The target is coproporphyrinogen oxidase from Mesangiospermae.

Target sequence: MVVWGGTDLTPAYIFEEDVKHFHQVQKQACDKFDPSFYPKFKKWCDDYFLIKHRGERRGLGGIFFDDLNDLTKNCFLPLLLHSSCVLNLGSELLGFLECTKSVVPAYIPIINRRKETPFTEQNKAWQQLRRGRYVEFNLVYDRGTTFGLKTGGRIESILVSLPLTARWEYDQKPEEGSEEWKLLDACINPKEWV

Starting minibinder: GAEEELEAELEERFAGIEDPEARRRLINIFMELYRVFREIRALKREIREVSDRHALTADDSFDFPGLDSEDFGVSTFLRIFGLIR

The predicted pose of the binder on its target:
Amino acid sequence: MVVWGGTDLTPAYIFEEDVKHFHQVQKQACDKFDPSFYPKFKKWCDDYFLIKHRGERRGLGGIFFDDLNDLTKNCFLPLLLHSSCVLNLGSELLGFLECTKSVVPAYIPIINRRKETPFTEQNKAWQQLRRGRYVEFNLVYDRGTTFGLKTGGRIESILVSLPLTARWEYDQKPEEGSEEWKLLDACINPKEWV
Amino acid sequence: GAEEELEAELEERFAGIEDPEARRRLINIFMELYRVFREIRALKREIREVSDRHALTADDSFDFPGLDSEDFGVSTFLRIFGLIR
Repeated sequence: MVVWGGTDLTPAYIFEEDVKHFHQVQKQACDKFDPSFYPKFKKWCDDYFLIKHRGERRGLGGIFFDDLNDLTKNCFLPLLLHSSCVLNLGSELLGFLECTKSVVPAYIPIINRRKETPFTEQNKAWQQLRRGRYVEFNLVYDRGTTFGLKTGGRIESILVSLPLTARWEYDQKPEEGSEEWKLLDACINPKEWV
Repeated sequence: GAEEELEAELEERFAGIEDPEARRRLINIFMELYRVFREIRALKREIREVSDRHALTADDSFDFPGLDSEDFGVSTFLRIFGLIR
């Protein structure tokens, strides 16, 4: 069993304040433990969320990691519950806890700002196209989704993250230089936000 | 409630840990993780509600196996971490 998880900010438009805040909060959590963690987890995130048939990421990234399988693999072995094993497990779990605790503060200010920001029908139409990309990644590449579907898992639990509505249009390309295009470009060419 | 149930399960699972300070710290980390997972689940519901009505908010941004299960509770949480089968 492989325990993995992470974050991936998936807006339809770039608000630099939002993206920098999201990454800064998670970087700060990672930096408490090792300054090399955030760059490593950011790169793993950009690699994982690639929609290969489109050449673009699902979103603007976050942190992604899969080291948790060692934590769960040995929890039940009596010899591994000695002081030194317990200290190592506690240290790894504390790092995971701090990264996990960063999720809510990373997102709450963004949702509060953007739910008050006026939007147009054009904004909504573009969001729906980006949601199409979100659906494509989750159904085609996401390890949890594809594994659950292949093994006969509970469908409603596997698909709970899918958006209510999404849209596909043949050969749709945003105008170069537009705000829509800037979002797409950042998904094709991941940036260092912090 | 659910936190009392979780703590009892963790006390039982970690009863073999000889150092009581280390045992308590480990239990406390899992207790806090459970609370954070509950908070993240609540956040994910708000994100879905807002993003369905609005155009400028991001979609769901947190991916962990089992976190989204409709029957998420103490047992599911313990299974995520391999503490029960």

The structures here were modelled, so every effect on binding should be taken as a prediction, never a measurement.

## Step 1

We began with Glu46→Trp + Phe64→Asp in the binder. Glu46 had rested on target Ile111, and Phe64 on target Gly5, Phe65 and Phe96.

Predicted binding was roughly preserved, and the starting design remained our reference. Trp46 spread across target Ile108, Ile111 and Lys115, while Asp64 abandoned the aromatic patch. A gain may have offset a loss.

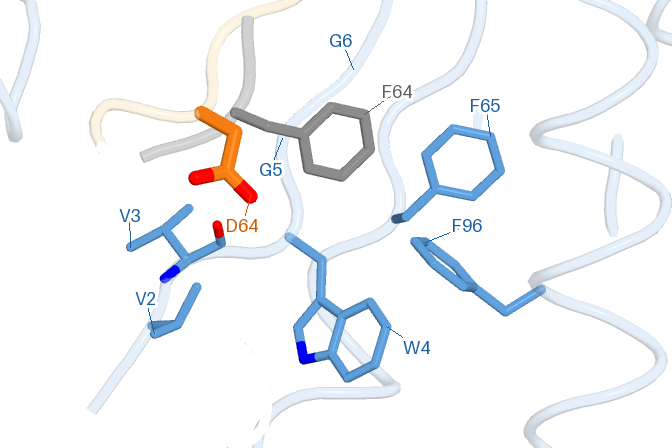
Phe64→Asp near target Phe65 and Phe96, with the old side chain gray, the new one orange and target residues blue. Each close-up shows one of several predicted models, with close polar atoms joined by dashes; the description keeps to bonds found in a majority of the models.

## Step 2

Next came Leu56→Asn + Phe81→Lys. Leu56 had nestled among target Tyr13, Phe15, Thr117, Phe119 and Asn123, and Phe81 had leaned on target Phe96.

The computed verdict was severely destabilizing for binding. Asn56 hydrogen-bonded to the backbone of target Thr117 but lost Tyr13, Phe119 and Asn123, and Lys81 traded Phe96 for target Val3. Polar groups probably made poor partners for these aromatic surfaces, though the two edits were never separated.

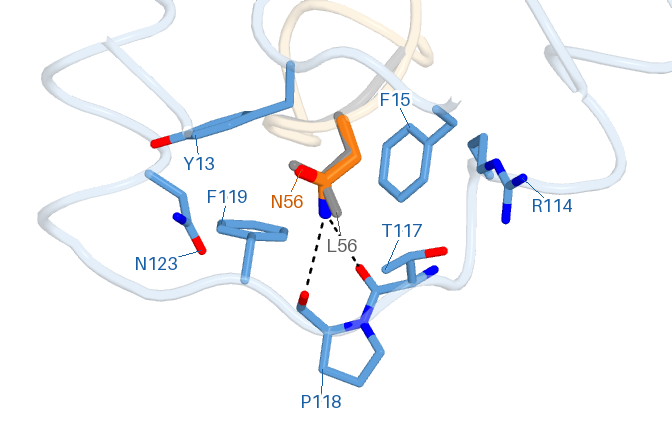
Leu56→Asn among target Tyr13, Phe15, Thr117 and Phe119.

## Step 3

Ile40→Ser + Leu43→Gln altered the binder's second helix, where Ile40 had touched target Val103, and Leu43 had covered target Val104, Tyr107 and Ile108.

All told, this variant was predicted to bind more weakly. Ser40 only grazed the target, while Gln43 kept the same neighbours and hydrogen-bonded to the backbone of Val104. That bond may not have repaid the cost of placing an amide on a greasy surface.

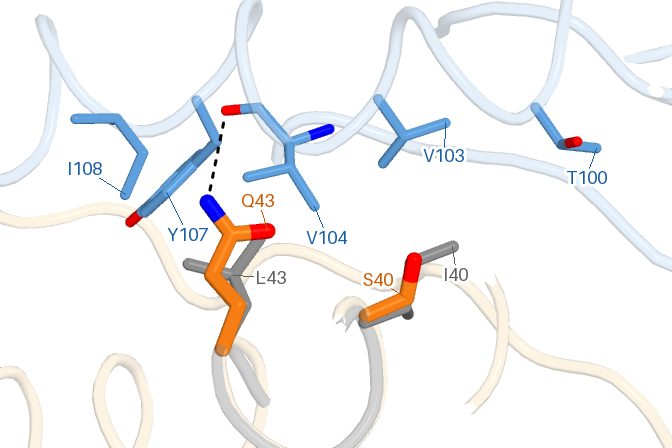
Leu43→Gln and Ile40→Ser facing target Val103, Val104, Tyr107 and Ile108.

## Step 4

This step combined Ile40→Asp + Leu56→Gln + Asp63→Glu. Ile40 and Leu56 had made the hydrophobic contacts we just met. Asp63 had paired its backbone with target Gly6 and formed a salt bridge with target Arg58.

The prediction was that these edits greatly weakened binding. No reliable pose emerged, so there were no new contacts to read. My guess is that losing both hydrophobic side chains mattered, but no single edit could be blamed.

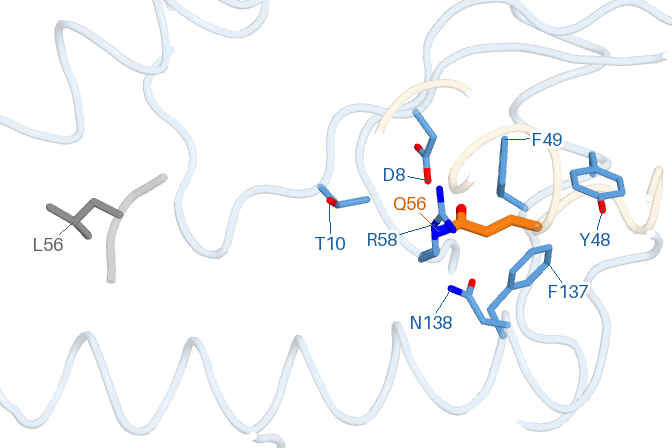
Leu56→Gln, with the variant overlaid on the earlier design's pose and target Asp8, Thr10, Phe49 and Arg58 drawn.

## Step 5

Then came Leu33→Phe + Ala58→Arg + Leu83→Tyr. Leu33 had lain on target Phe96 and Leu97, and Leu83 on target Phe76. Ala58 had fitted against target Leu9, Thr10, Pro11 and Tyr107.

These edits to the binder weakened predicted binding. Phe33 added target Leu93 and Tyr83 added target Cys75, but the new arginine kept only Thr10. Its long, charged side chain may have been a poor match for that snug site.

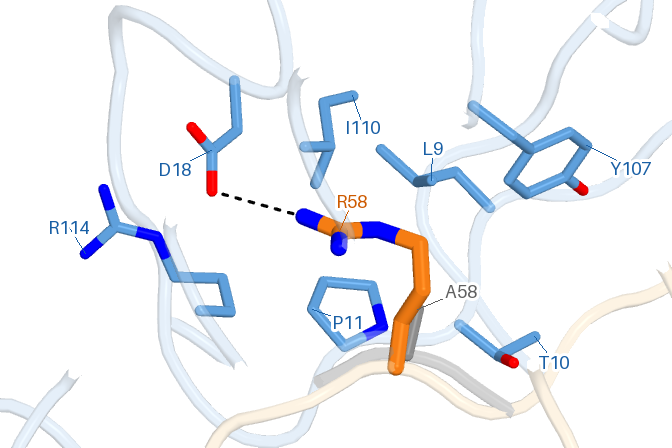
Ala58→Arg beside target Leu9, Thr10, Pro11 and Tyr107.

## Step 6

With Leu33→Ile + Asp68→Asn + Ile80→Ser, we returned to the contact with target Phe96 and Leu97. Asp68 had touched target Val160, and Ile80 had just brushed target Met1 and Val3.

This variant was little different from the reference in predicted binding. Ile33 held both partners and added target Leu93, while Asn68 and Ser80 sat at the fringe. Keeping position 33 hydrophobic and similar in size apparently sufficed.

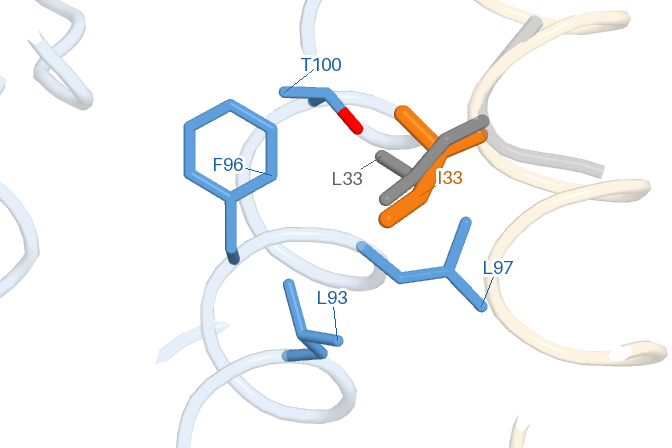
Leu33→Ile against target Leu93, Phe96 and Leu97.

## Step 7

Ile47→Leu + His54→Asn followed. Ile47 had rested on target Tyr107, and His54 had hydrogen-bonded to the backbone of target Arg114, Lys115 and Thr117.

Modelled binding was largely preserved. Leu47 touched target Tyr107 and Ile111, and Asn54 reproduced those hydrogen bonds, although its own backbone lost bonds to target Lys124 and Gln127. An amide could seemingly do much of the histidine's job.

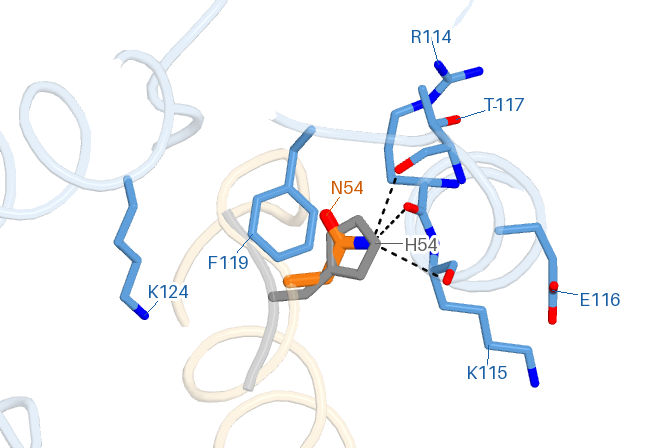
His54→Asn alongside target Arg114, Lys115 and Thr117.

## Step 8

Ala55→Asn + Asp60→Glu both fell in the binder's long loop. Ala55 had tucked against target Phe119, Asn123 and Lys124, and the backbone of Asp60 had hydrogen-bonded to target Tyr134.

The pair was predicted to destabilize binding. Asn55 made only glancing contact, and Glu60 moved onto target Tyr107. Binder Ser51 and Asp52 also lost their bonds to target Arg131, suggesting that the disturbance had spread.

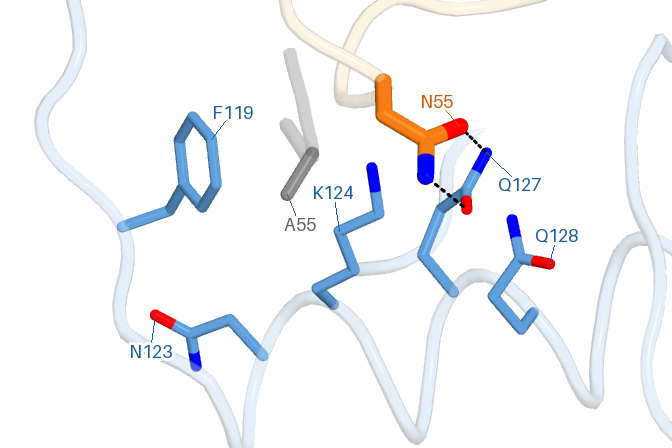
Ala55→Asn near target Phe119, Asn123, Lys124 and Gln127.

## Step 9

Next was Ala22→Ser + Leu56→Ile. Ala22 had skimmed target Val86, and Leu56 had occupied the pocket lined by target Tyr13, Phe15 and Phe119.

Overall, the variant was expected to bind much as before. Ser22 stayed peripheral. Ile56 lost target Tyr13 and Asn123 but kept Phe15, Thr117 and Phe119 and reached Arg114. Set beside the asparagine and glutamine variants, this suggested that the pocket favored hydrophobic character over an exact shape.

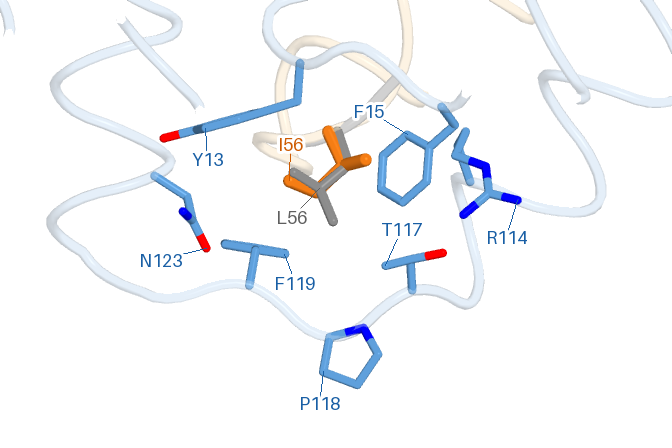
Leu56→Ile among target Phe15, Arg114, Thr117 and Phe119.

## Step 10

We then looked at Ser61→Ala + Gly82→Asn. Ser61 had hydrogen-bonded to the backbone of target Asp8 through both its own backbone and its hydroxyl, and had touched target Tyr107. Gly82 had hardly met the target.

The models left binding about unchanged. Ala61 kept the backbone pairing and nestled against target Phe22 and Tyr107, while Asn82 remained marginal. The hydroxyl appeared dispensable.

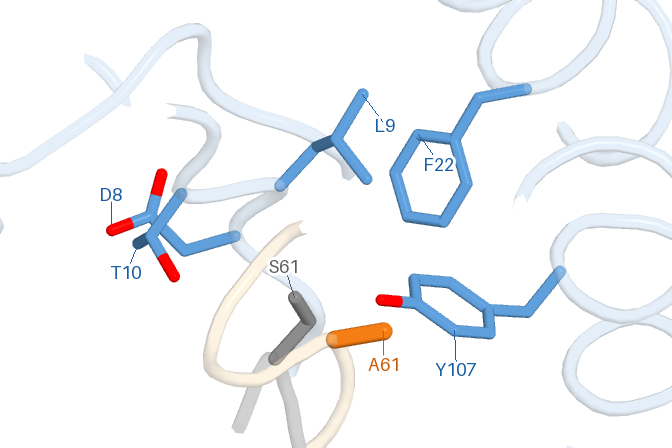
Ser61→Ala beside target Asp8, Phe22 and Tyr107.

## Step 11

Ala55→Pro + Ala58→Pro + Glu70→Pro put prolines into the long loop. Ala55 had faced target Phe119, Asn123 and Lys124, and Ala58 had faced Leu9, Thr10, Pro11 and Tyr107. Glu70 had brushed target Arg154 and Ser157.

These edits strengthened predicted binding, and the variant became the reference. Pro55 added target Gln127, Pro58 lay against target Leu9, Pro11 and Ile110, and Pro70 stayed at the edge. Proline restricts the backbone and offers a compact nonpolar ring, so the loop may have been better poised to bind. No proline was tested alone.

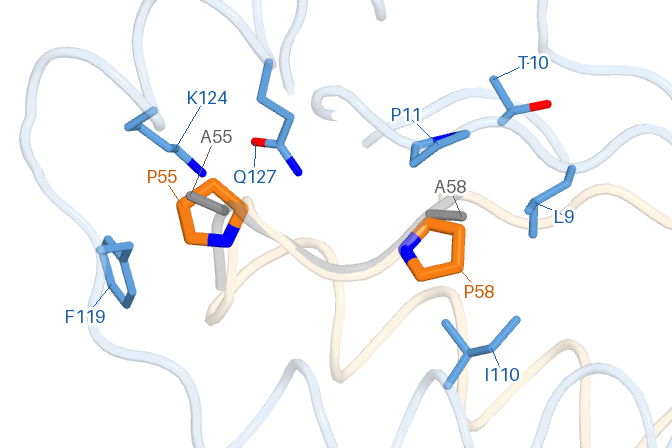
Ala58→Pro and Ala55→Pro with target Leu9, Pro11, Ile110, Phe119 and Gln127.

## Step 12

On that background came Ile40→Asn + Asp52→Glu. Ile40 had touched target Val103, and Asp52 had formed a salt bridge with target Arg131.

This variant was comparable to the reference in predicted binding and was not kept. Glu52 maintained the salt bridge. Asn40 stayed on Val103 and hydrogen-bonded to the backbone of target Thr100. So position 40 could accept a polar residue, and the earlier losses may have owed more to the accompanying edits.

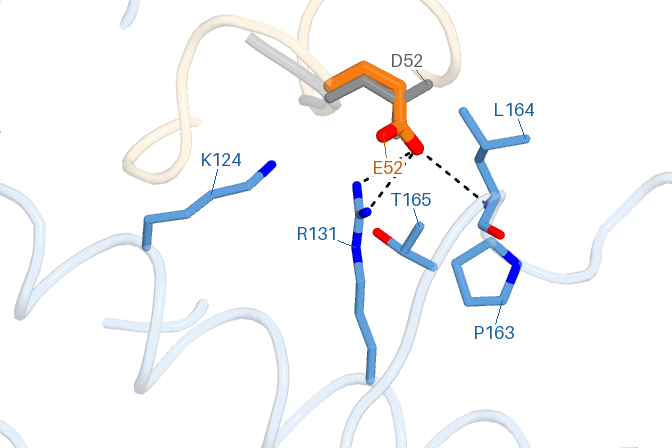
Asp52→Glu near target Lys124, Arg131 and Leu164.

## Step 13

Phe62→Ile + Asp63→Glu changed adjacent loop residues. Phe62 had contacted target Thr7 and Val103, while Asp63 had engaged target Gly6, Phe49 and Arg58.

Predicted binding was enhanced, and this became the reference. Ile62 settled on target Val103 and Tyr107. Glu63 kept the backbone pairing and salt bridge and reached target Trp4, despite lying near negatively charged target Asp142. Better packing from either edit could explain the gain. Asp63→Glu had also appeared in step 4, which suggested that it had not driven that loss.

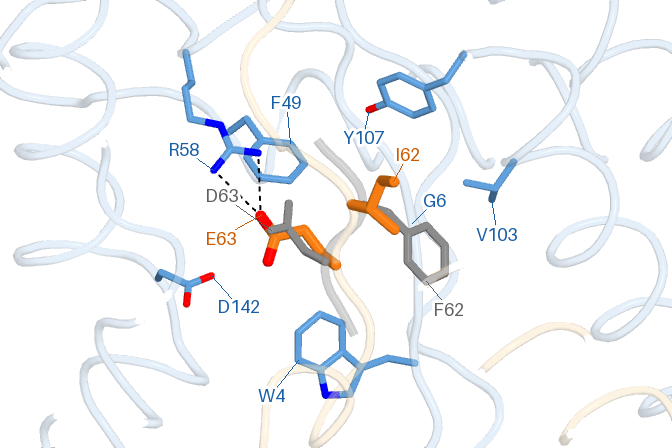
Asp63→Glu and Phe62→Ile with target Trp4, Phe49, Arg58, Val103 and Tyr107.

## Step 14

Next came Glu32→Val + Pro55→Gln + Asp59→Arg. Glu32 and Asp59 had formed salt bridges with target Lys101 and Arg131, respectively. Pro55 had lain against target Phe119, Asn123, Lys124 and Gln127.

The computed effect on binding was heavily destabilizing. Both salt bridges vanished, as did the one from binder Asp52 to Arg131. Gln55 and Arg59 found new hydrogen bonds, but Arg59 put a positive charge beside Arg131. Repulsion probably contributed, perhaps along with a looser loop.

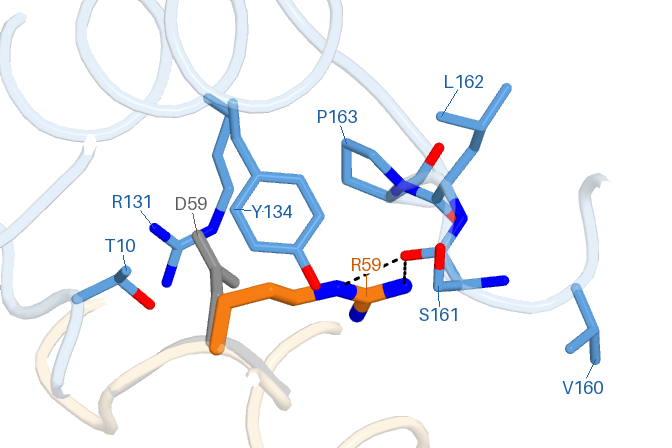
Asp59→Arg beside target Thr10, Arg131 and Tyr134.

## Step 15

Ser61→Leu + Glu63→His edited the stretch running along a target strand. Ser61 had hydrogen-bonded to target Asp8 and Tyr107, and Glu63 had engaged target Trp4, Phe49 and Arg58.

Taken together, these edits gave weaker predicted binding. Both backbone pairings survived, and Leu61 touched target Phe22, Val103 and Tyr107. His63 hydrogen-bonded to target Asp142 but gave up Trp4, Phe49 and the salt bridge. The lost charge, or crowding by a leucine where serine and alanine had fitted, may have been responsible.

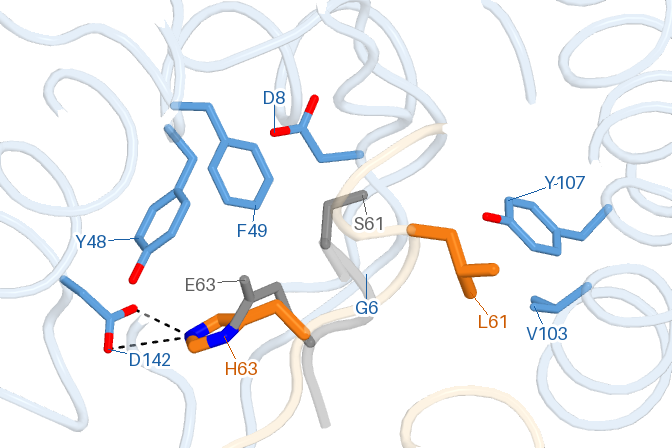
Ser61→Leu and Glu63→His with target Asp8, Arg58, Tyr107 and Asp142.

## Step 16

Val36→Thr + Val74→Pro involved the binder's second and third helices. Val36 had rested on target Thr100 and Lys101, whereas Val74 had made no consistent contact.

Binding was expected to stay about the same, and the reference stood. Thr36 kept both partners, probably because threonine resembles valine in shape, and Pro74 likewise had no lasting contact.

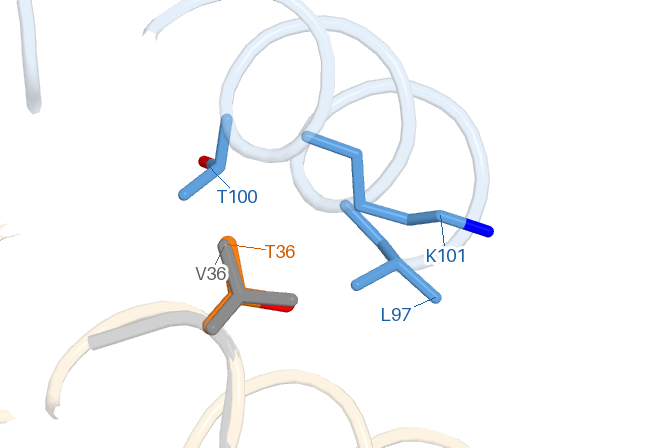
Val36→Thr facing target Leu97, Thr100 and Lys101.

## What the predictions favor

The best design came from step 13 and carried Ala55→Pro + Ala58→Pro + Phe62→Ile + Asp63→Glu + Glu70→Pro. It was predicted to bind better than the start, with a confidently modelled interface.

Final sequence: GAEEELEAELEERFAGIEDPEARRRLINIFMELYRVFREIRALKREIREVSDRHPLTPDDSIEFPGLDSPDFGVSTFLRIFGLIR

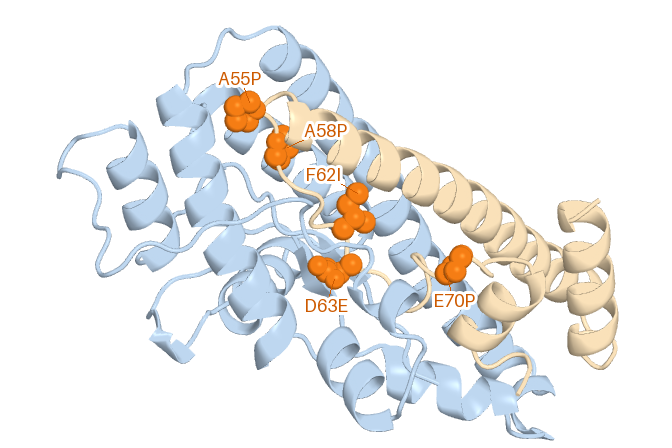
The final complex, with the target pale blue, the binder pale orange and side chains that differ from the start shown as orange spheres.

Because edits always came in groups, the preferences at single positions remain inferences. Along the binder's second helix, the predictions favor a hydrophobic face, including positions 33, 43 and 47, against the target surface from Leu93 to Ile111. Positions 36 and 40 tolerated threonine and asparagine.

In the loop, they favor proline at 55 and 58, leucine or isoleucine at 56, a small residue at 61, and isoleucine at 62 together with glutamate at 63. The binder's backbone should stay paired with target Gly6, Asp8 and Thr10, with acidic side chains at 52 and 59 facing target Arg131 and at 63 facing target Arg58.

The models argue against amide side chains at binder positions 43, 55 and 56, long or bulky ones at 58 and 61, and a positive charge beside target Arg131.